# Fitting a minibinder to a dinitrogenase cofactor biosynthesis protein

The binder covers two helical stretches of the target and their neighbouring loops, a surface where lysines and arginines mingle with hydrophobic side chains and exposed backbone. The target is a dinitrogenase iron-molybdenum cofactor biosynthesis protein from Syntrophomonadaceae, possibly just one domain of it. The binder has 69 residues and meets it with two helices and a leading loop.

Target sequence: MKVAMSVEQDSDNARVDERFGRCRYFAVVDTDTKSVTFVANDASESSGAGVKAARALLKQGIDAVIVGNIGPKAFEVLARAGIPVYGGLTGTIQESLELFIQGKLGKMDMPNN

Starting binder: GAAAGGAFDFEDPLVRAAGRATYNLREELRPLLPEAELRRLFRPINRALAEFMDEHEREREREREQQQQ

Structure prediction before any mutation:
């Protein structure tokens, strides 16, 4: 499955970014192969950044998102598309991925921003 | 609250209708398909809708900019 995370840089050692719509990059991780693809968040400085970021991730064919903070409009875009959102994004890509695989991150029923 | 609900009143009706229809279709199929197959089916659907909605929004932005001349 493909899981998206907001990150500070486009590198495998990147620290995560708590801001869903304002991060510089998203890391899209394939949990089966462990491969990572980086997507620049070109809308990070614009109005509606969270909605635009959510739609950009849908174009990548993601199955889930791990967030630190996400606003109501961005959350609604993902929820309408049937994409579960998990909270507790922390540390590095690999640290948050491991927590997700272990089932230690909570699925969100509502936004947290 | 009725005043808080006004924040959603300016959402483009096309975007709202497409989102609702897609959600309803997925919920009707959920008991009929394994979760992995449901994800496989909806991944390209979600991608196509996101692409369409982005193009739709860009066209409306161009129209507003032209009307502000």

Every structure and every verdict on binding here comes from computation, not measurement. All swaps are in the binder. Each variant is built on and compared with the reference, the best design so far, which at first is the starting binder.

## Around target R80 and G82

Does swapping R to H at position 26 tend to improve or spoil binding?

Prediction: It tends to spoil it badly. In the reference, R26 on the binder's first helix hydrogen bonds to the backbone of target R80 and A81 and lies against A81 and G82. The variant has no reliable placement, so its contacts are unknown. In this setting, the shorter histidine may fail to replace those bonds.

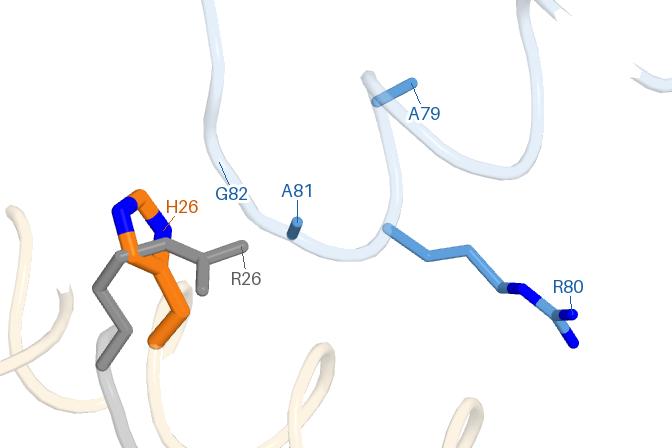
R to H at position 26 near target R80, A81 and G82, with the old side chain gray, the new one orange and target residues blue. Dashes in these pictures mark polar contacts in a single prediction; the discussion ignores those that don't recur across predictions.

Would V to E at position 15, G to A at 19, R to Y at 26 and L to W at 49 compromise the binder's hold?

Prediction: Yes, severely. Binder V15 and G19 only graze target R80, and L49 has no consistent contact. R26 is the one substantial contact replaced, but with four swaps and an uncertain pose, it is only a suspect.

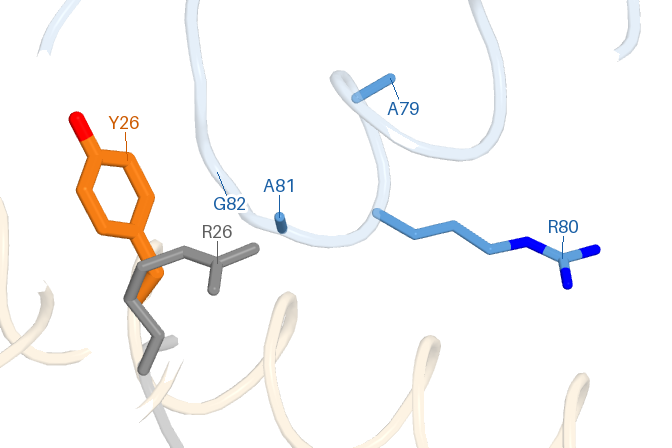
R to Y at position 26 beside target A79 through G82.

Is a variant with R to W at position 16, Y to S at 23, R to K at 26 and R to N at 39 better, worse or the same?

Prediction: Worse. Binder R16 and Y23 brush target R80, while R39 rests against target D63. Lysine keeps the charge at 26 but lacks arginine's broad hydrogen-bonding head, and asparagine removes a charge near D63. Either could matter, though no dependable pose emerges.

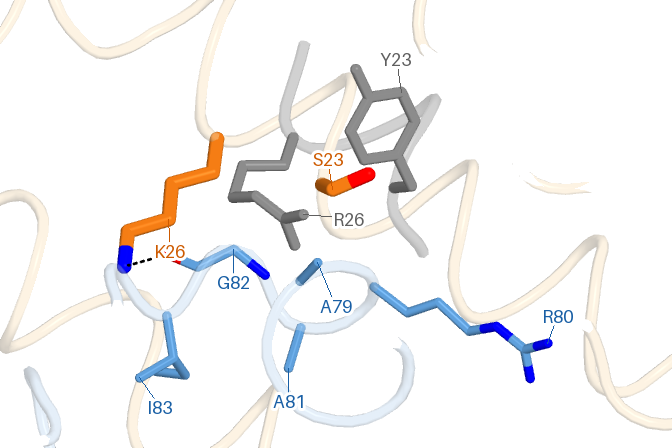
R to K at position 26 and Y to S at 23, near target A79 through I83.

## The binder's second helix

Weaker or stronger: the binder with E to Y at position 57?

Prediction: Much weaker. Binder E57 forms a salt bridge with target R55, which a neutral tyrosine cannot do. The variant's position is unresolved, but this lone swap suggests that an acid suits the spot.

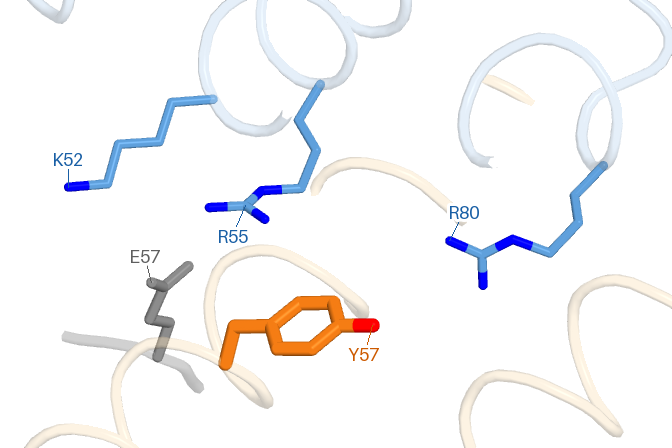
E to Y at position 57, with target K52, R55 and R80.

Do Y to F at position 23, N to W at 46, A to L at 50 and M to L at 53 weaken the interaction?

Prediction: Yes, greatly. Binder N46 hydrogen bonds to the backbone of target A81, and A50 sits against target R55 and L58. Positions 23 and 53 touch only lightly. Larger side chains at 46 and 50 might crowd the interface, but there is no trustworthy pose to confirm it.

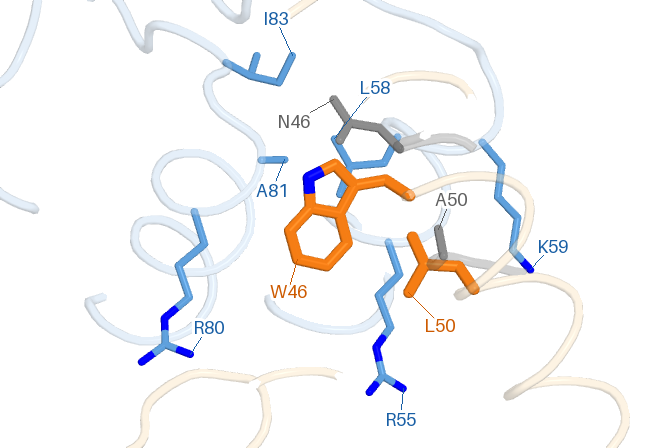
A to L at position 50 and N to W at 46, near target R55, L58 and A81.

## The binder's leading loop and first helix

Would the binder bind better or worse after F to L at position 10, E to S at 11, Y to Q at 23 and R to H at 26?

Prediction: Far worse, with no clear docking position. Binder F10 skims target K73, and Y23 skims A79 and R80. The swaps at 11 and 26 remove firmer partners, the salt bridge from E11 to target R80 and the arginine that bonds to the nearby backbone. Their separate effects are unknown here.

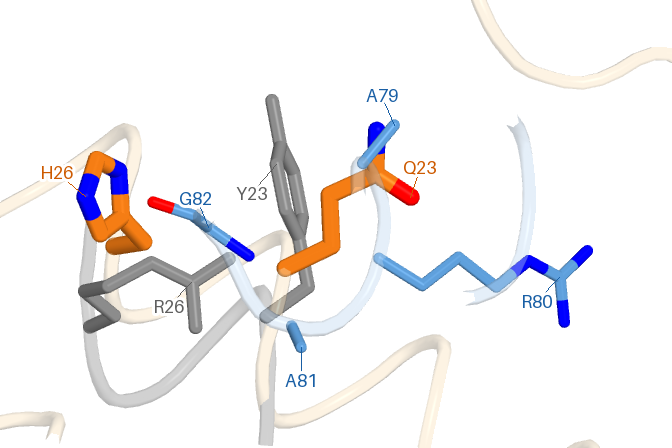
R to H at position 26 and Y to Q at 23, beside target A79 through G82.

Does E to T at position 11 help or harm binding?

Prediction: It harms it greatly. Threonine is short and uncharged, so it cannot reproduce the salt bridge to target R80. The variant cannot be placed with confidence, suggesting that the starting design leans on this charge pair.

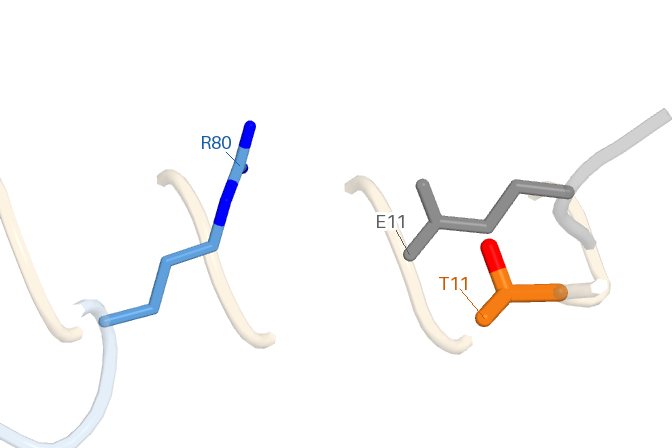
E to T at position 11 with target R80.

Would F to D at position 8, A to F at 18, R to K at 26 and L to R at 32 loosen the hold?

Prediction: Yes, it likely loosens. Of these binder residues, only R26 touches the target consistently. Lysine may be a poor substitute, or the other swaps may disturb the binder's own fold. The pose is too uncertain to say.

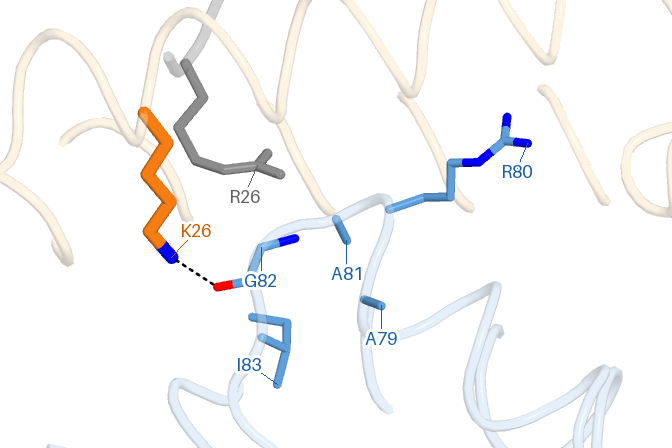
R to K at position 26 near target A79 through I83.

How does the variant with Y to W at position 23 compare with the reference?

Prediction: About the same. Where tyrosine grazes target A79 and R80, tryptophan lies against R80, and binder M53 also settles onto target R55. The added contact brings no clear predicted gain, so the reference keeps Y23.

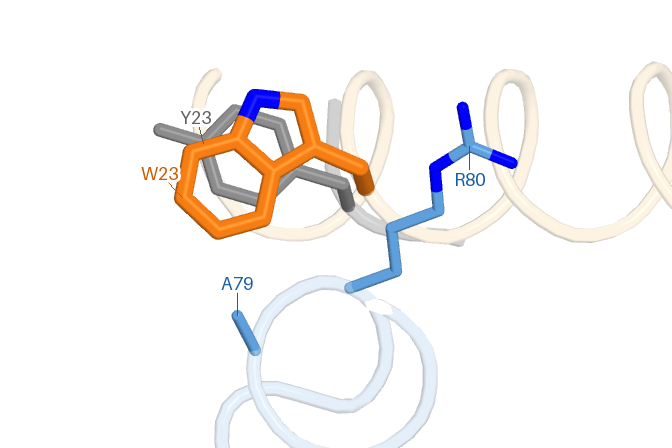
Y to W at position 23 beside target A79 and R80.

## From target D63 across to R80

Weaker or stronger: the binder with R to L at position 43?

Prediction: Much weaker. R43, on the binder's second helix, touches target G61, hydrogen bonds to its backbone and forms a salt bridge with D63. Leucine's side chain can make neither polar link, which plausibly explains why the variant finds no convincing placement.

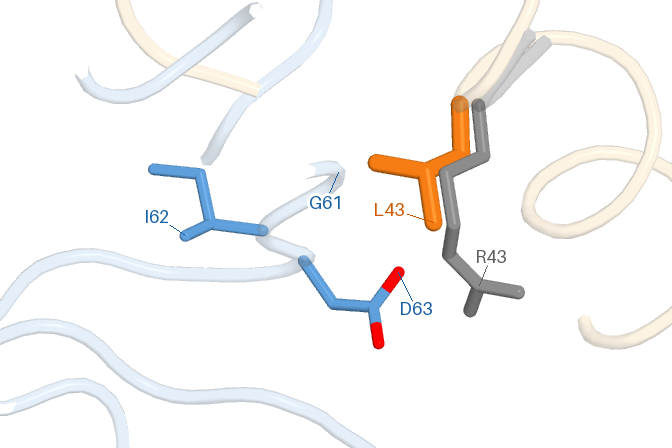
R to L at position 43, overlaid on the earlier design's pose, with target G61, I62 and D63.

Do F to L at position 10, G to L at 19, Y to Q at 23 and P to S at 34 weaken the interaction?

Prediction: No, it tightens. Binder L10 nestles against target K73 and V77, where phenylalanine only skims K73. L19 adds a side chain that leans on target R80, while Q23 both touches R80 and hydrogen bonds to it. Binder M53 gains contact with target R55, and position 34 stays uninvolved.

Arginine has a hydrocarbon stem and a polar tip, so leucine and glutamine are plausible complementary partners, though no single swap can take the credit. All four carry forward into the new reference.

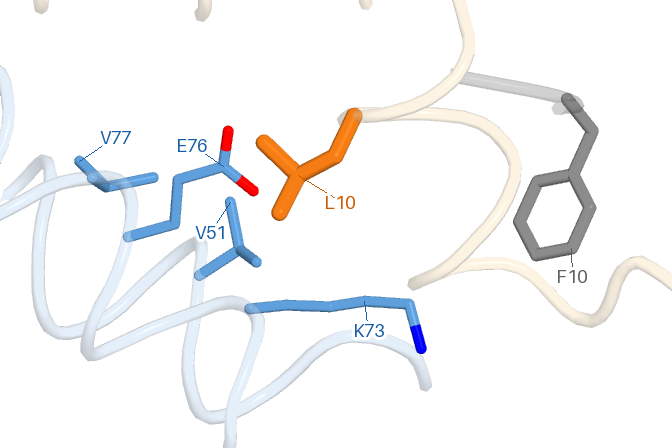
F to L at position 10, the old binder overlaid on the new pose, with target V51, K73, E76 and V77.

On this reference, would the binder bind better or worse after R to H at position 26?

Prediction: Far better. Binder H26 keeps the contact with target G82 and gives up arginine's hydrogen bonds to R80 and A81. Meanwhile, binder Q23 gains a backbone-to-backbone hydrogen bond with R80. Perhaps the smaller residue lets the helix settle once its neighbours support it.

The same swap is predicted to hurt the starting binder, so its effect depends on context. The earlier variant combining L10, Q23 and H26 also fares poorly, but it lacks E11, L19 and S34. H26 joins the reference.

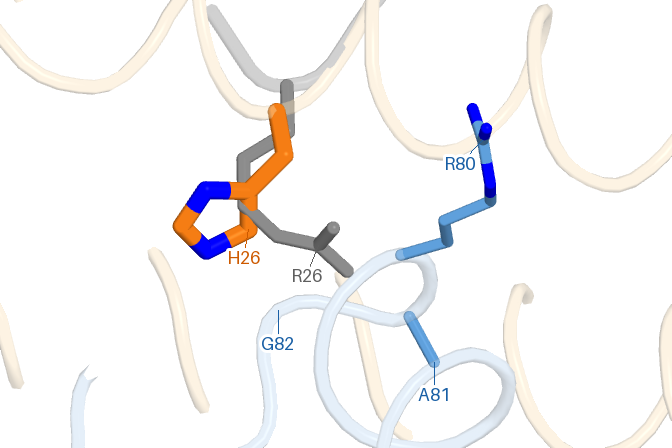
R to H at position 26 with target R80, A81 and G82.

Do R to K at position 39 and N to D at 46 tend to improve or spoil binding?

Prediction: They spoil it badly, leaving the pose in doubt. Binder R39 meets target D63, while N46 touches L58 and A81 and bonds to the A81 backbone. Aspartate lacks asparagine's hydrogen-bond donor and puts a charge beside hydrophobic residues. That is a plausible cause, although the lysine may contribute.

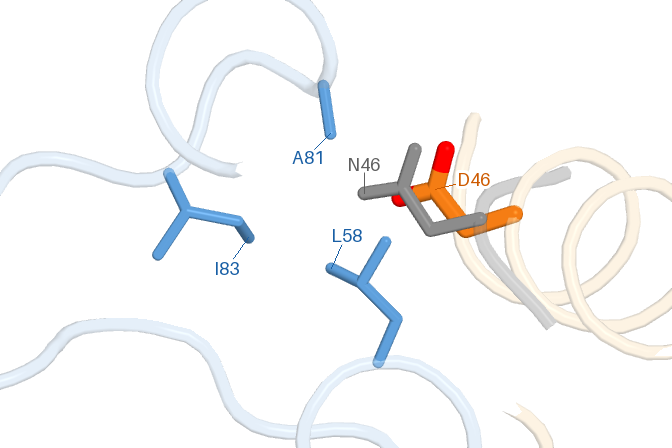
N to D at position 46, overlaid on the earlier design's pose, with target L58, A81 and I83.

Would L to Y at position 19, T to Y at 22, Q to Y at 23 and M to Q at 53 compromise the hold?

Prediction: Yes, severely. Three tyrosines replace binder L19, Q23 and the lightly touching T22 around target R80, and glutamine replaces the methionine lying against target R55. Crowding or the loss of Q23's amide could be responsible, but the variant's contacts cannot be established.

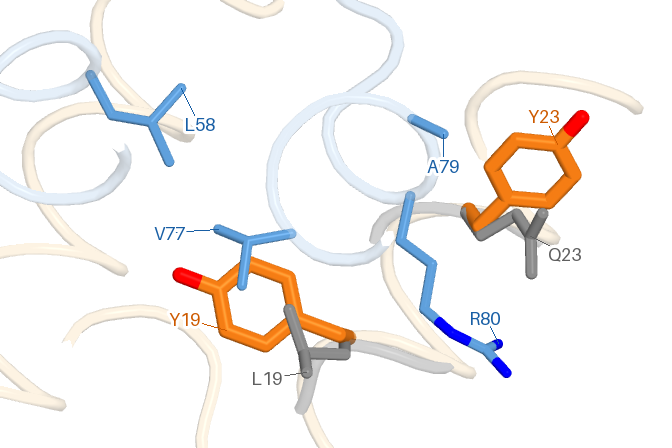
Q to Y at position 23 and L to Y at 19, overlaid on the earlier design's pose, near target V77, A79 and R80.

## Around target R55 and R80

Is the variant with R to H at position 20 and D to T at 54 better, worse or the same?

Prediction: About the same. Binder R20 puts a positive charge near target R80, whereas histidine merely brushes it. Binder D54 forms salt bridges with target R55 and K59, whereas threonine offers a hydrogen bond to K59. Reduced repulsion may offset reduced attraction, or both may matter little. Neither swap is kept.

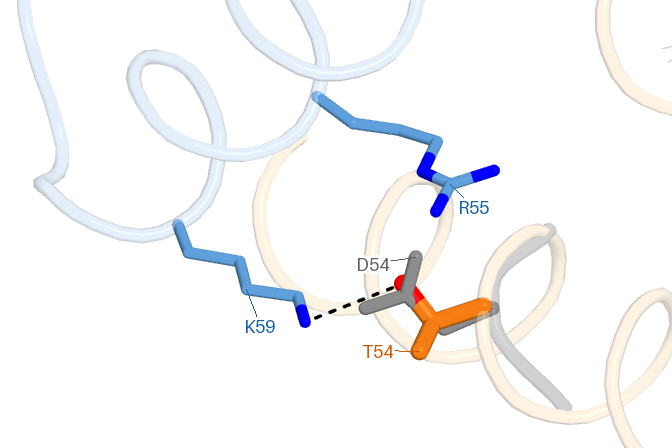
D to T at position 54 with target R55 and K59.

Weaker or stronger: the binder with T to V at position 22?

Prediction: Neither. These similarly shaped side chains both just graze target R80 and A81, so the hydroxyl seems to contribute little. The reference keeps T22.

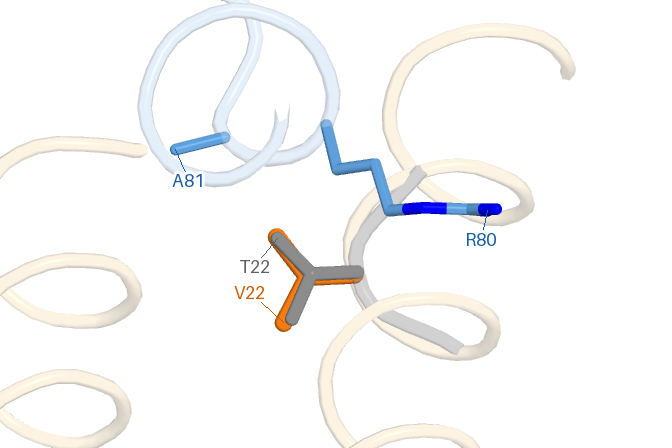
T to V at position 22 beside target R80 and A81.

Do F to L at position 8 and R to L at 60 weaken the interaction?

Prediction: No, it tightens. In the current reference, binder F8 rests on target V51, while its replacement only brushes target R55. Position 60 has no lasting contact before or after. The contacts do not explain the gain, but both swaps enter the reference.

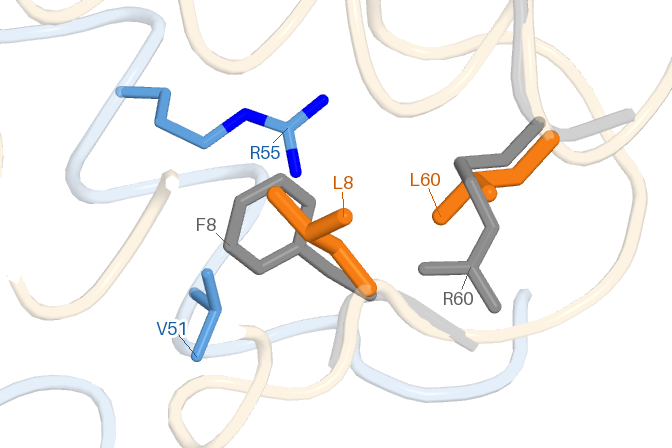
F to L at position 8 and R to L at 60, with target V51 and R55.

Would the binder bind better or worse after A to K at position 7 and D to L at 54?

Prediction: Far worse, with no reliable pose. Binder A7 sits against target S47, where a long, charged lysine may not fit. Leucine at 54 offers target R55 and K59 neither aspartate's charge nor threonine's hydroxyl. Either swap could account for the loss.

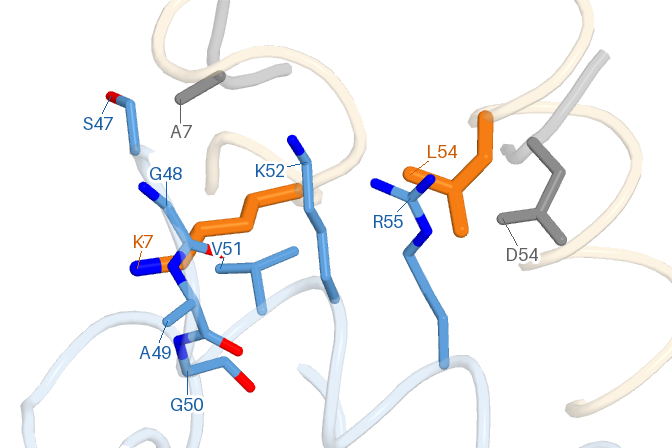
D to L at position 54 and A to K at 7, overlaid on the earlier design's pose, near target S47, V51 and R55.

Do Q to Y at position 23 and N to P at 24 help or harm binding?

Prediction: They harm it greatly. Tyrosine removes the amide of binder Q23, a main partner of target R80. N24 has no regular target contact, but proline tends to kink a helix and could displace Q23's backbone bond too. With the pose uncertain, the two effects cannot be separated.

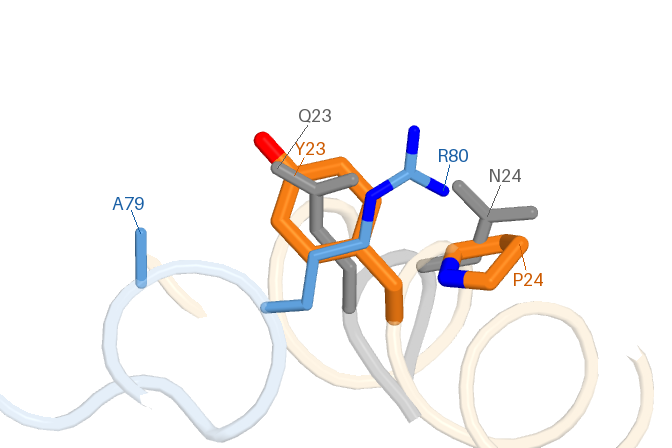
Q to Y at position 23 and N to P at 24, near target A79 and R80.

## What this target wants from a binder

The best design overall has a confidently modelled interface and is predicted to bind far better than the start. It carries L8, L10, L19, Q23, H26, S34 and L60.

Final binder: GAAAGGALDLEDPLVRAALRATQNLHEELRPLLSEAELRRLFRPINRALAEFMDEHERELEREREQQQQ

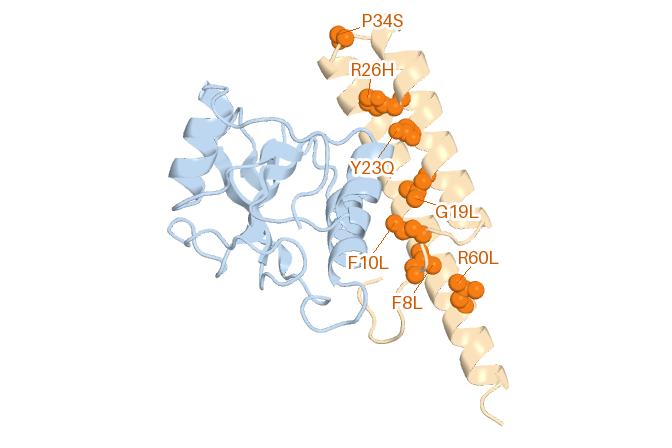
The final complex, with the target pale blue, the binder pale orange and side chains that differ from the start as orange spheres.

The predictions favor surrounding target R80 with a hydrophobic side chain at binder position 19 and a hydrogen-bonding one at 23, with leucine at 10 covering target V51, K73 and V77. Histidine at 26 suits target G82 in that setting, but not in the starting design. Binder E11 matters at the start, although its salt bridge is not among the final design's main contacts.

On the second helix, the predictions favor complementary charges: binder R43 for target D63 and the G61 backbone, and E57 for target R55. Single swaps on the starting design support both. With less direct evidence, they favor keeping binder R39 by target D63, R47 on the K59 backbone, the amide of N46 by A81, M53 against R55, small residues at 7 and 50, and an acidic or polar residue at 54.

They disfavor replacing these charged partners with neutral, bulky side chains. Crowding the first helix with aromatic rings, enlarging positions 46 and 50, and putting proline within a contacting helix also look risky, though each appears only alongside other swaps.